A minibinder against the replication restart helicase PriA

We begin with a three-helix minibinder of 65 residues, which lays its first two helices and their connecting loop against PriA, a replication restart DNA helicase from Xanthomonadaceae. Every structure and binding outcome here is computed, with nothing measured in the lab.

The target sequence: MDAPQRHIDDGRGLWRYAGLIEVRCPRCAQPGQVRAPSGQDGEVRFACTGCGLSAATVSCCGLHAAQRDWYGPVRLYGRRPCGYCGHQWLGVDRIYDGKPARTPQRLSVRCRVCARDSEVEVQTTPHRGHEPRDPHLGLPLRLLEPTRHGLLWAYNAQHLDELRRYVAATQRERLRSAGNASMISRLPAWMKLARHRTAMLKALDRLDARLRADDGAEAATATPARTPAHGRVRADARPRGGATRRRRG

The starting design: MREFLRKLDYFLGKFLPYSPVDSEEEMDAFFEYFMGRVYPNVTDPEERERYRREFEKEVRRYQRR

Modelled complex:
């Protein structure tokens, strides 16, 4: 791959790469794809060719009552006044790394004032975890590689190519209109350092080679690259377009 | 509008932590992506404009946290 001389950040966000996500089946790790191209209506679906797992969003109403499948972390949240004294707000705010086997509609909470239990109604929503995942169904990413600085990842080949063009470029520019929200501007600092260029390019090349492998033969080599070393995602100003790590500061 | 806001909250939770949106160009494109996935049958321009205004308000509120 020839290194480009110039890269221009034109302000495009990470979401623009979400039309195709290279994933692994959460049950058998077989590689697969989640397709949600711009302008197409309906459910986003996944079907595993290895084990037959089927997953889908529900296009119109699946974001709450009809959510069929989400494989990423979830948040259970609810609040109410104590049912006995009324002086305390009782709350549930719990994060699970995946969908619980049973999704409770109510949880019992002990009031700190009156020491009695009240039932708190809860709802379950997708939650942003510390490991990057497919944004549609929360499936594990196929293009994810740990580095000593953090996780390097991409949604698909187009996303990976954009990262490579940026890392390889000798001249890196931002359009005046790019702002701070572009996929490129929000890359972690360790990915942008010139002294890391060679290591980053090698990691990107390994991810690219992973895409080029014969999909029909991959079942025998399906060892998931699971490294949650820095995958914790908190409220920060720098969502990761192709890497997940706080800036070294 | 209640259902719109619930669907939007769920959608934003999937994308905004990884992909904040600041520019008007990016906001317009993100809105069209959302509408194409969630409300593809809403074609009335006045209704879409109302949704667009609420969409931006919610995105900006979400990102202030």
């Amino acid at each position: 791959m020839d290194a480009p001389q110039r890269h221009i950040d034109d302000g495009r966000g990470l979401w623009r790469y979400a039309g195709l996500i290279e994933v692994r089946c959460p049950r058998c790790a077989q590689p697969g794809q989640v397709r949600a191209p711009s302008g197409q209506d309906g459910e986003v679906r996944f079907a595993c060719t290895g084990c037959g797992l089927s997953a889908a969003t529900v296009s119109c109403c699946g974001l709450h009552a009809a959510q069929r499948d989400w494989y990423g972390p979830v948040r259970l949240y609810g609040r109410r006044p104590c049912g006995y004294c009324g002086h305390q707000w009782l709350g549930v705010d719990r994060i699970y790394d995946g969908k619980p086997a049973r999704t409770p509609q109510r949880l019992s909470v002990r009031c700190r004032v009156c020491a009695r239990d009240s039932e708190v109604e809860v709802q379950t929503t997708p939650h942003r975890g510390h490991e990057p995942r497919d944004p549609h169904l929360g499936l594990p990413l196929r293009l994810l590689e740990p580095t000593r600085h953090g996780l390097l990842w991409a949604y698909n080949a187009q996303h990976l190519d954009e990262l490579r063009r940026y890392v390889a470029a000798t001249q890196r520019e931002r359009l005046r209109s790019a702002g701070n929200a572009s996929m490129i501007s929000r890359l972690p600092a360790w990915m942008k350092l010139a002294r890391h260029r060679t290591a980053m390019l090698k990691a990107l090349d390994r991810l690219d080679a992973r895409l080029r492998a014969d999909d029909g033969a991959e079942a025998a080599t399906a060892t998931p690259a699971r490294t949650p070393a820095h995958g914790r995602v908190r409220a920060d100003a720098r969502p990761r377009g192709g890497a997940t790590r706080r800036r070294r500061g | 509008m209640r259902e719109f806001l619930r669907k939007l909250d769920y959608f934003l939770g999937k994308f905004l932590p990884y992909s904040p949106v600041d520019s008007e160009e990016e906001m317009d494109a993100f809105f069209e992506y959302f509408m194409g996935r969630v409300y593809p049958n809403v074609t009335d321009p006045e209704e879409r404009e109302r949704y667009r205004r609420e969409f931006e308000k919610e995105v900006r509120r979400y990102q202030r946290r």

On the binder's first helix, Y10 rests against target L63 and P126. In the loop, S19 hydrogen-bonds to the backbone of target L14 and W15. From the second helix, E26, A29, F30 and Y33 gather around target W15. Each trial changes the best binder so far, which we call the template.

Trial 1 makes K14→R and P20→Y, which are predicted to weaken affinity. In the template, K14 hydrogen-bonds to the backbone of target H136, and P20 touches target A181, R186 and P239. The variant cannot be placed reliably, so its contacts offer no explanation.

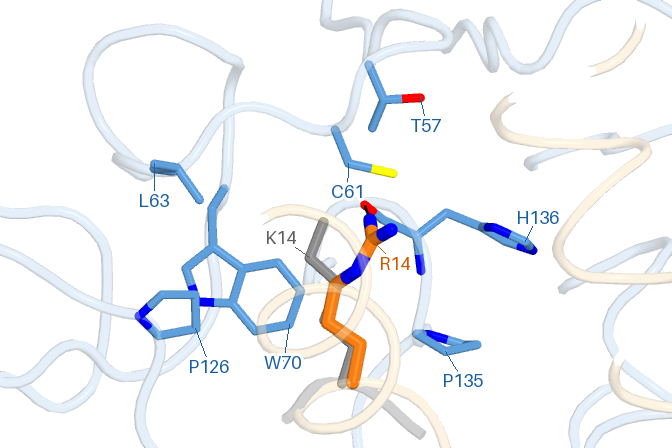
K14→R near target W70, P126 and H136, with the old side chain gray, the new one orange and target residues blue. Throughout, dashed lines are the polar contacts of just the one model drawn; the text goes by what most predictions agree on, which may be fewer bonds.

With Y10→L, P20→Q and Y33→F, the trial 2 binder should bind far less avidly than the template, by prediction. Its pose is uncertain, but phenylalanine lacks the hydroxyl that likely links Y33 to the backbone of target A36, which is one possible cost.

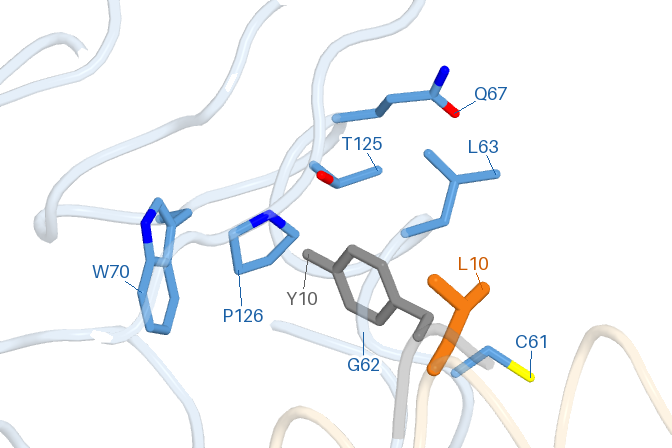
Y10→L beside target L63 and P126.

For trial 3, Y10→D, P20→S and N41→K, the predicted outcome is a large loss of affinity. Two rings that lay against the target give way to small polar groups, while N41 had no lasting contact. Without a dependable pose, we cannot separate their effects.

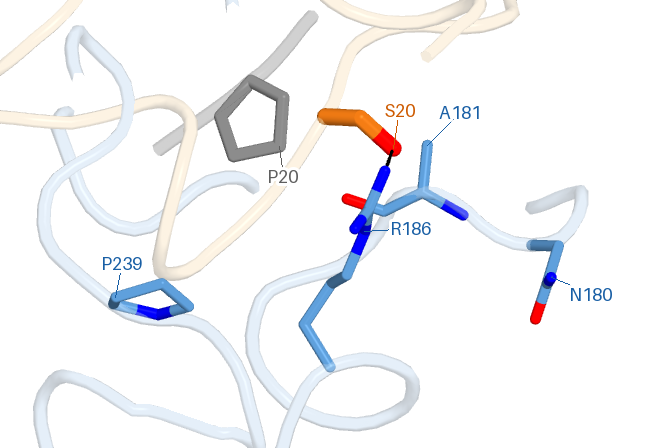
P20→S beside target A181, R186 and P239.

After E3→D and F30→Y in trial 4, computed affinity stands far below the template's. E3 had no regular partner, whereas F30 lay against target W15. An added hydroxyl may be hard to bury there, though the new arrangement is unresolved.

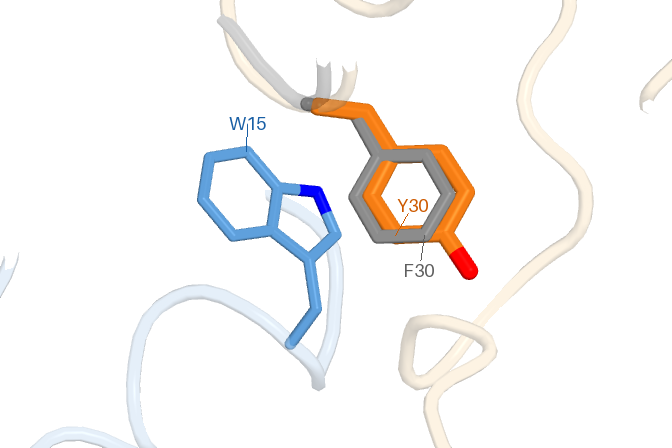
F30→Y beside target W15, overlaid on the template's pose.

Trial 5 builds in K7→R, F30→I and R37→I, giving a much weaker predicted binder. No clear pose emerges. K7 only grazed target C61, so likelier costs are the F30 ring against target W15 and the R37 hydrogen bond to the backbone of target G42.

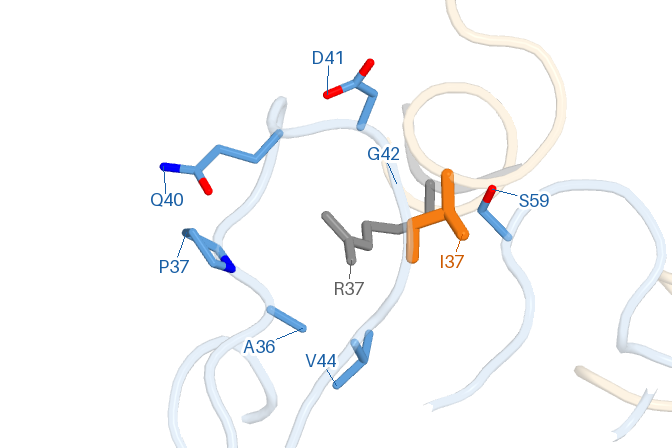
R37→I near target A36 and G42, overlaid on the template's pose.

Trial 6 pairs Y10→D with K14→R, and the modelled consequence for binding is a gain. The binder shifts. D10 gives up target L63, keeps P126 and forms a salt bridge with R68. R14 retains the bond to target H136, lies against W70 and P126, and bonds through its own backbone to target R128. It also approaches the positive target R68, a repulsion D10 may offset. That could explain why each change appeared in a losing variant without the other. Binder Y18 also gains contacts with target G129, P132 and W153. We carry both changes forward.

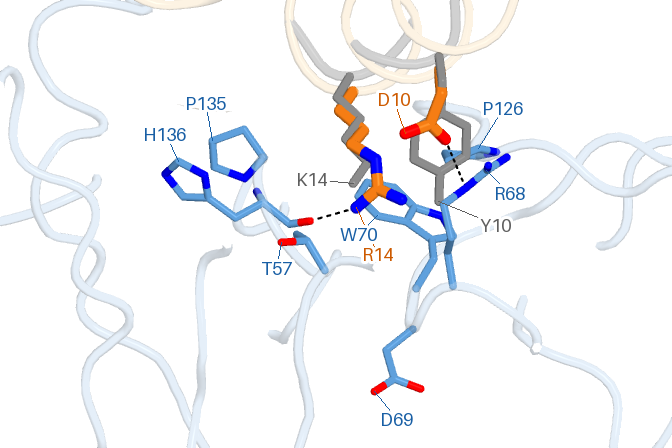
Y10→D and K14→R among target R68, W70, P126 and H136.

Trial 7 makes G13→E, Y18→F and S19→D, which are predicted to weaken affinity sharply. G13 only brushed target R128, while Y18 bonded to the backbone of target G129 and H130, and S19 to that of target L14 and W15. Altering both loop residues might unsettle the loop, but we have no trustworthy pose to check.

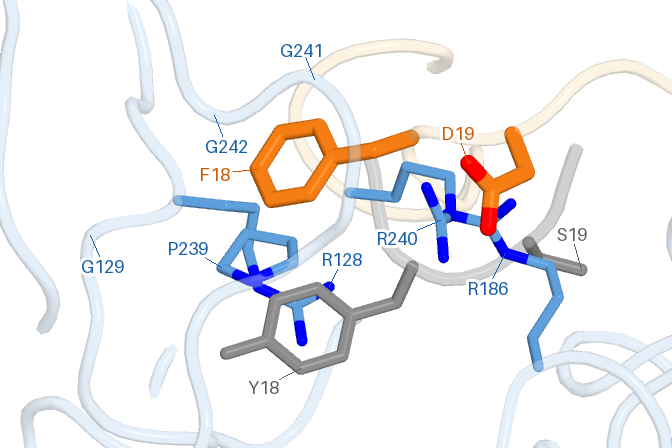
Y18→F and S19→D near target R128, G129 and R186, overlaid on the template's pose.

With G13→E, S19→D and P20→Y, the trial 8 binder is expected to bind more avidly than the template. E13 now reaches target P126, D19 preserves serine's backbone bonds, and Y20 takes over proline's contacts with target A181 and R186. The larger side chains may bury more surface, outweighing two lost contacts, Y18 with target G129 and D22 with target A181. All three changes enter the template.

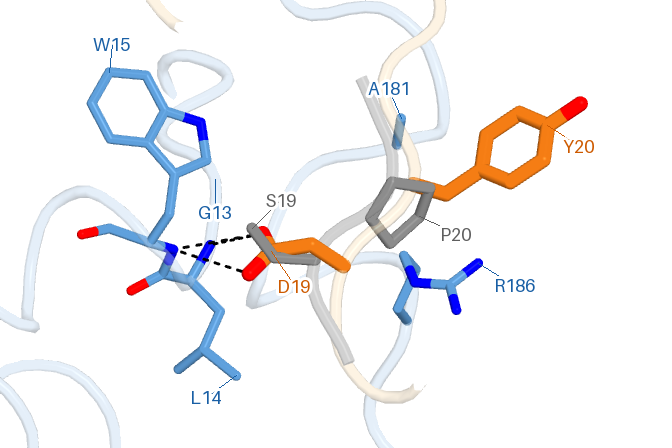
S19→D and P20→Y with target L14, W15, A181 and R186.

For trial 9, E13→D, F30→L and Y62→F, the prediction is a large loss of affinity. The shorter D13 scarcely reaches target P126. L30 still touches target W15, but perhaps covers its flat face less well than a ring. Binder position 62 stays out of steady contact, making the other changes likelier causes.

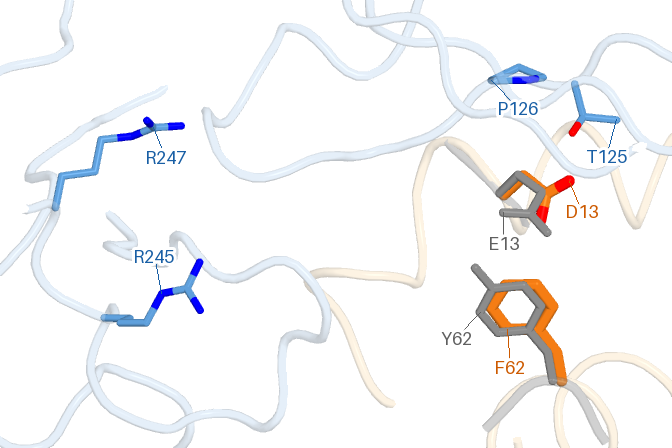
E13→D and Y62→F, shown with target T125, P126, R245 and R247.

After Y18→G, D19→F and E26→D in trial 10, modelled affinity falls far below the template's, and the pose is uncertain. Glycine removes the ring that met target L14, R128, P132 and W153, and phenylalanine cannot supply aspartate's side-chain hydrogen bonds. Shortening E26 may also strain its bonds to target G13 and W15 and its salt bridge with R16.

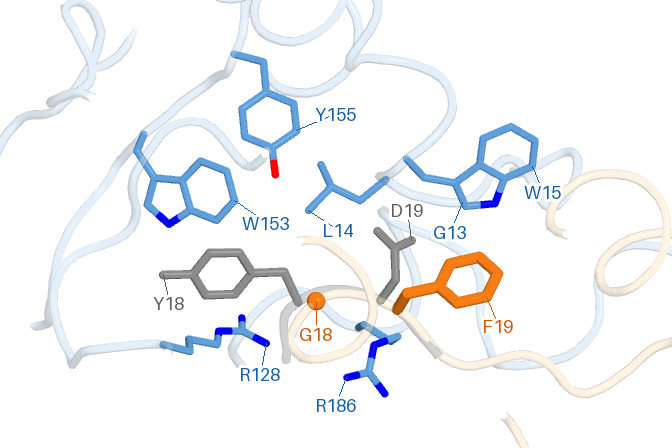
Y18→G and D19→F near target L14, W15 and W153, overlaid on the template's pose.

Trial 11 builds in D9→L, E26→D and F30→D, giving a much weaker computed binder with no settled placement. D9 had no consistent partner. The other changes shorten one acid and put another in place of a ring, probably a poor match for the largely nonpolar target W15.

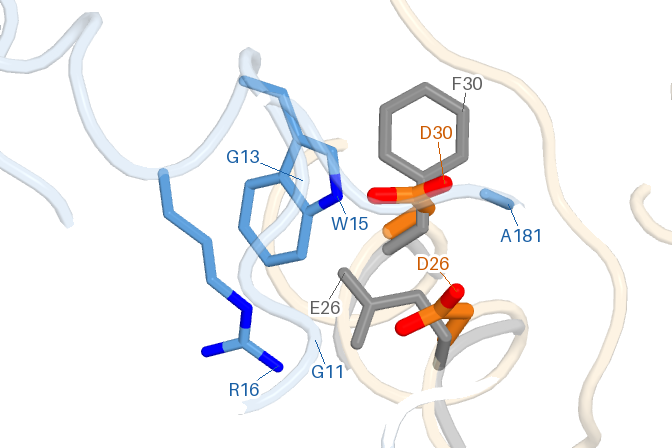
E26→D and F30→D near target G13, W15 and R16, overlaid on the template's pose.

Trial 12 combines R14→K, Y20→S and A29→E, and the predicted consequence is a large loss of binding. Lacking a reliable pose, we can only infer why. Lysine offers target W70 less flat surface, serine offers target A181 and R186 less bulk, and glutamate may crowd target W15.

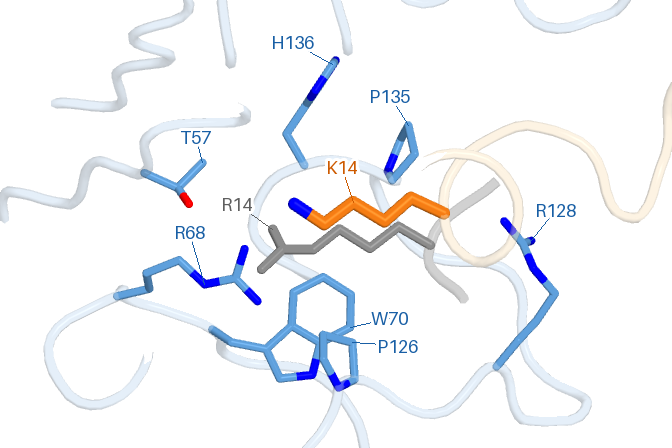
R14→K among target W70, P126 and H136.

Trial 13 makes E26→L and Y62→F, which are expected to weaken affinity greatly. The pose is unresolved, but leucine cannot reproduce glutamate's hydrogen bonds to target G13 and W15 or its salt bridge with R16. Since Y62 had no stable contact, suspicion falls on E26→L.

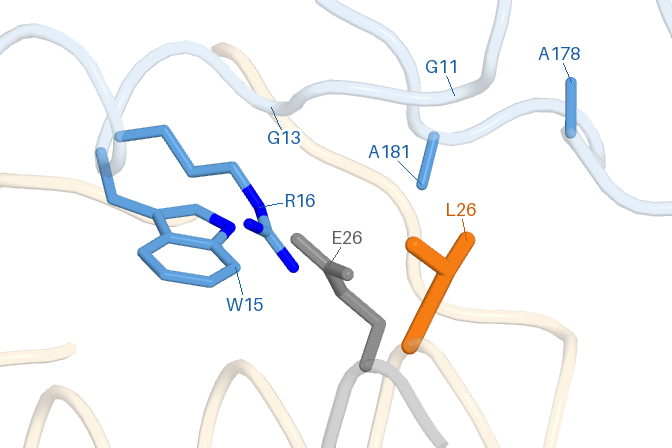
E26→L beside target G13, W15 and R16.

With R14→L, F15→L and P17→W, the trial 14 binder is predicted to bind far less avidly. It loses arginine's hydrogen-bonding tip and the F15 ring that met target W15 and P135. A bulky tryptophan also replaces the proline beside target R128. No firm pose tells us which matters most.

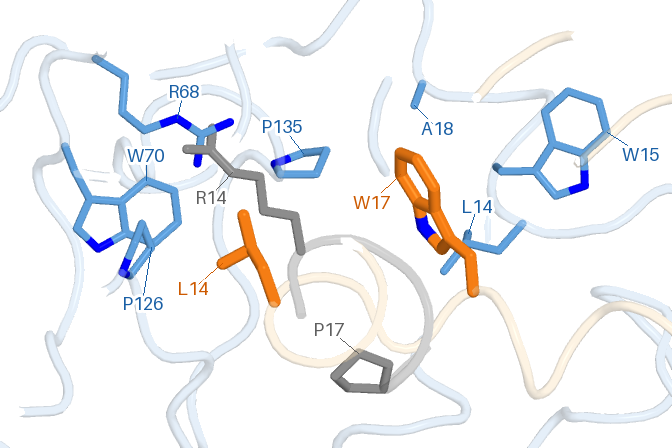
R14→L and P17→W with target W15, W70 and P126.

For trial 15, D10→T, F15→G and L16→P, the computed outcome is a large loss of affinity. D10 rested on target P126, and F15 on target W15 and P135. L16 had no steady contact, but adjacent glycine and proline could unravel the helix end. The structure is too uncertain to confirm this.

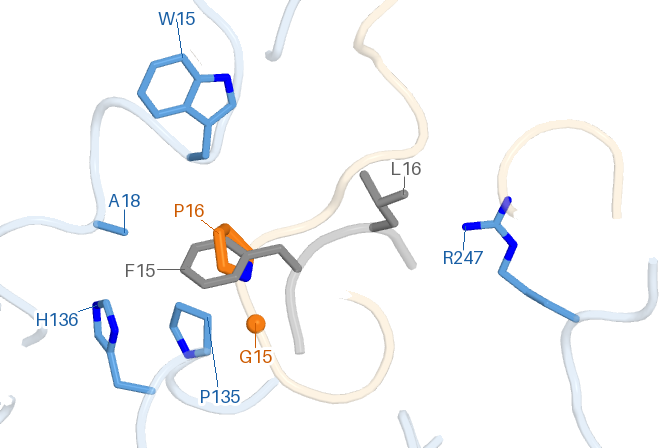
F15→G and L16→P near target W15 and P135, overlaid on the template's pose.

After Y18→F and Y62→F in trial 16, predicted affinity stands above the template's. F18 keeps target R128, P132 and W153 and trades L14 for H130, while F62 makes no lasting contact. Y18 no longer had hydrogen bonds to the target, unlike in the template for trial 7, so its hydroxyl may have become dispensable. We keep both changes.

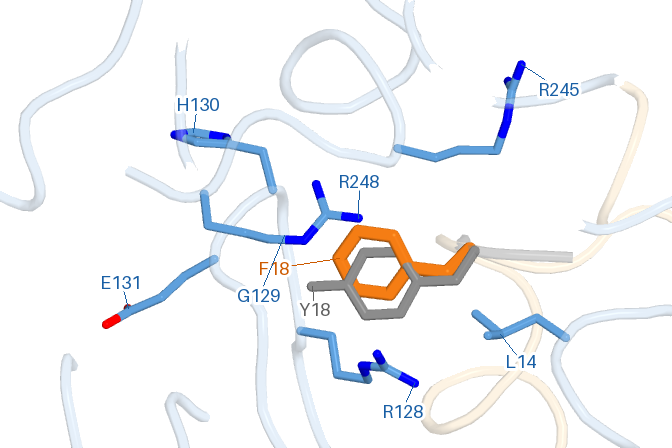
Y18→F beside target L14, R128 and H130.

Trial 17 builds in R14→L and F18→Y, giving a much weaker predicted binder. L14 of the binder still touches target W70 and P126, but the hydrogen bonds to target R128 and H136 vanish. Y18 meets only target L14 and W153. The binder shifts, with D10 and E13 leaving target P126 and F15 leaving target W15. This suggests arginine helps position the first helix, although the paired change prevents a clean attribution.

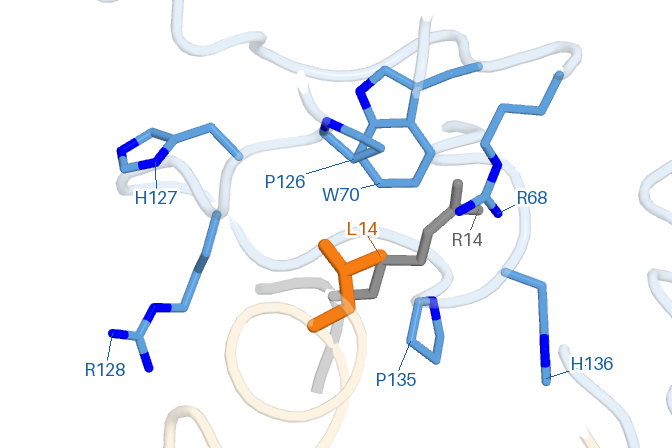
R14→L among target W70, P126, R128 and H136.

The best design is therefore that of trial 16, predicted to bind far better than the start, with a confidently modelled interface. It carries Y10→D, G13→E, K14→R, Y18→F, S19→D, P20→Y and Y62→F.

Its sequence: MREFLRKLDDFLERFLPFDYVDSEEEMDAFFEYFMGRVYPNVTDPEERERYRREFEKEVRRFQRR

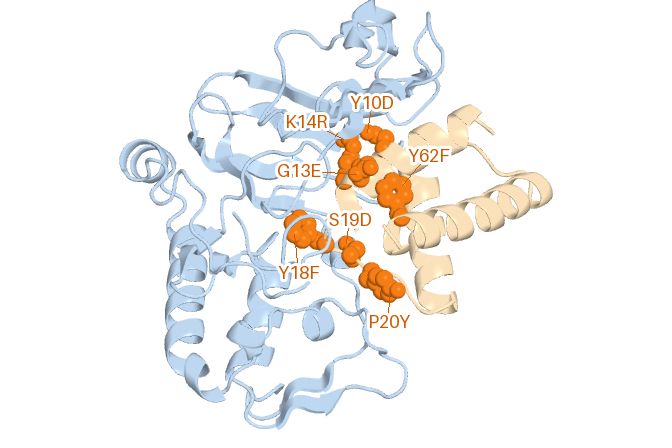
The final complex, with the target pale blue, the binder pale orange and side chains that differ from the start as orange spheres.

So what does this target want? On the first helix, the predictions favor arginine at 14, reaching the backbone of target H136, together with aspartate at 10 and glutamate at 13 against target P126. In the loop, they favor phenylalanine at 18 against target P132 and W153, a small hydrogen-bond acceptor at 19, and tyrosine at 20. Around target W15, they favor phenylalanines at 15 and 30, with glutamate at 26 also pairing with target R16.

They disfavor shortening E26 or making it nonpolar, replacing F15 or F30, and putting leucine at 14. Because every trial combined changes, these preferences depend on context, and the same substitution can fare quite differently with different neighbours.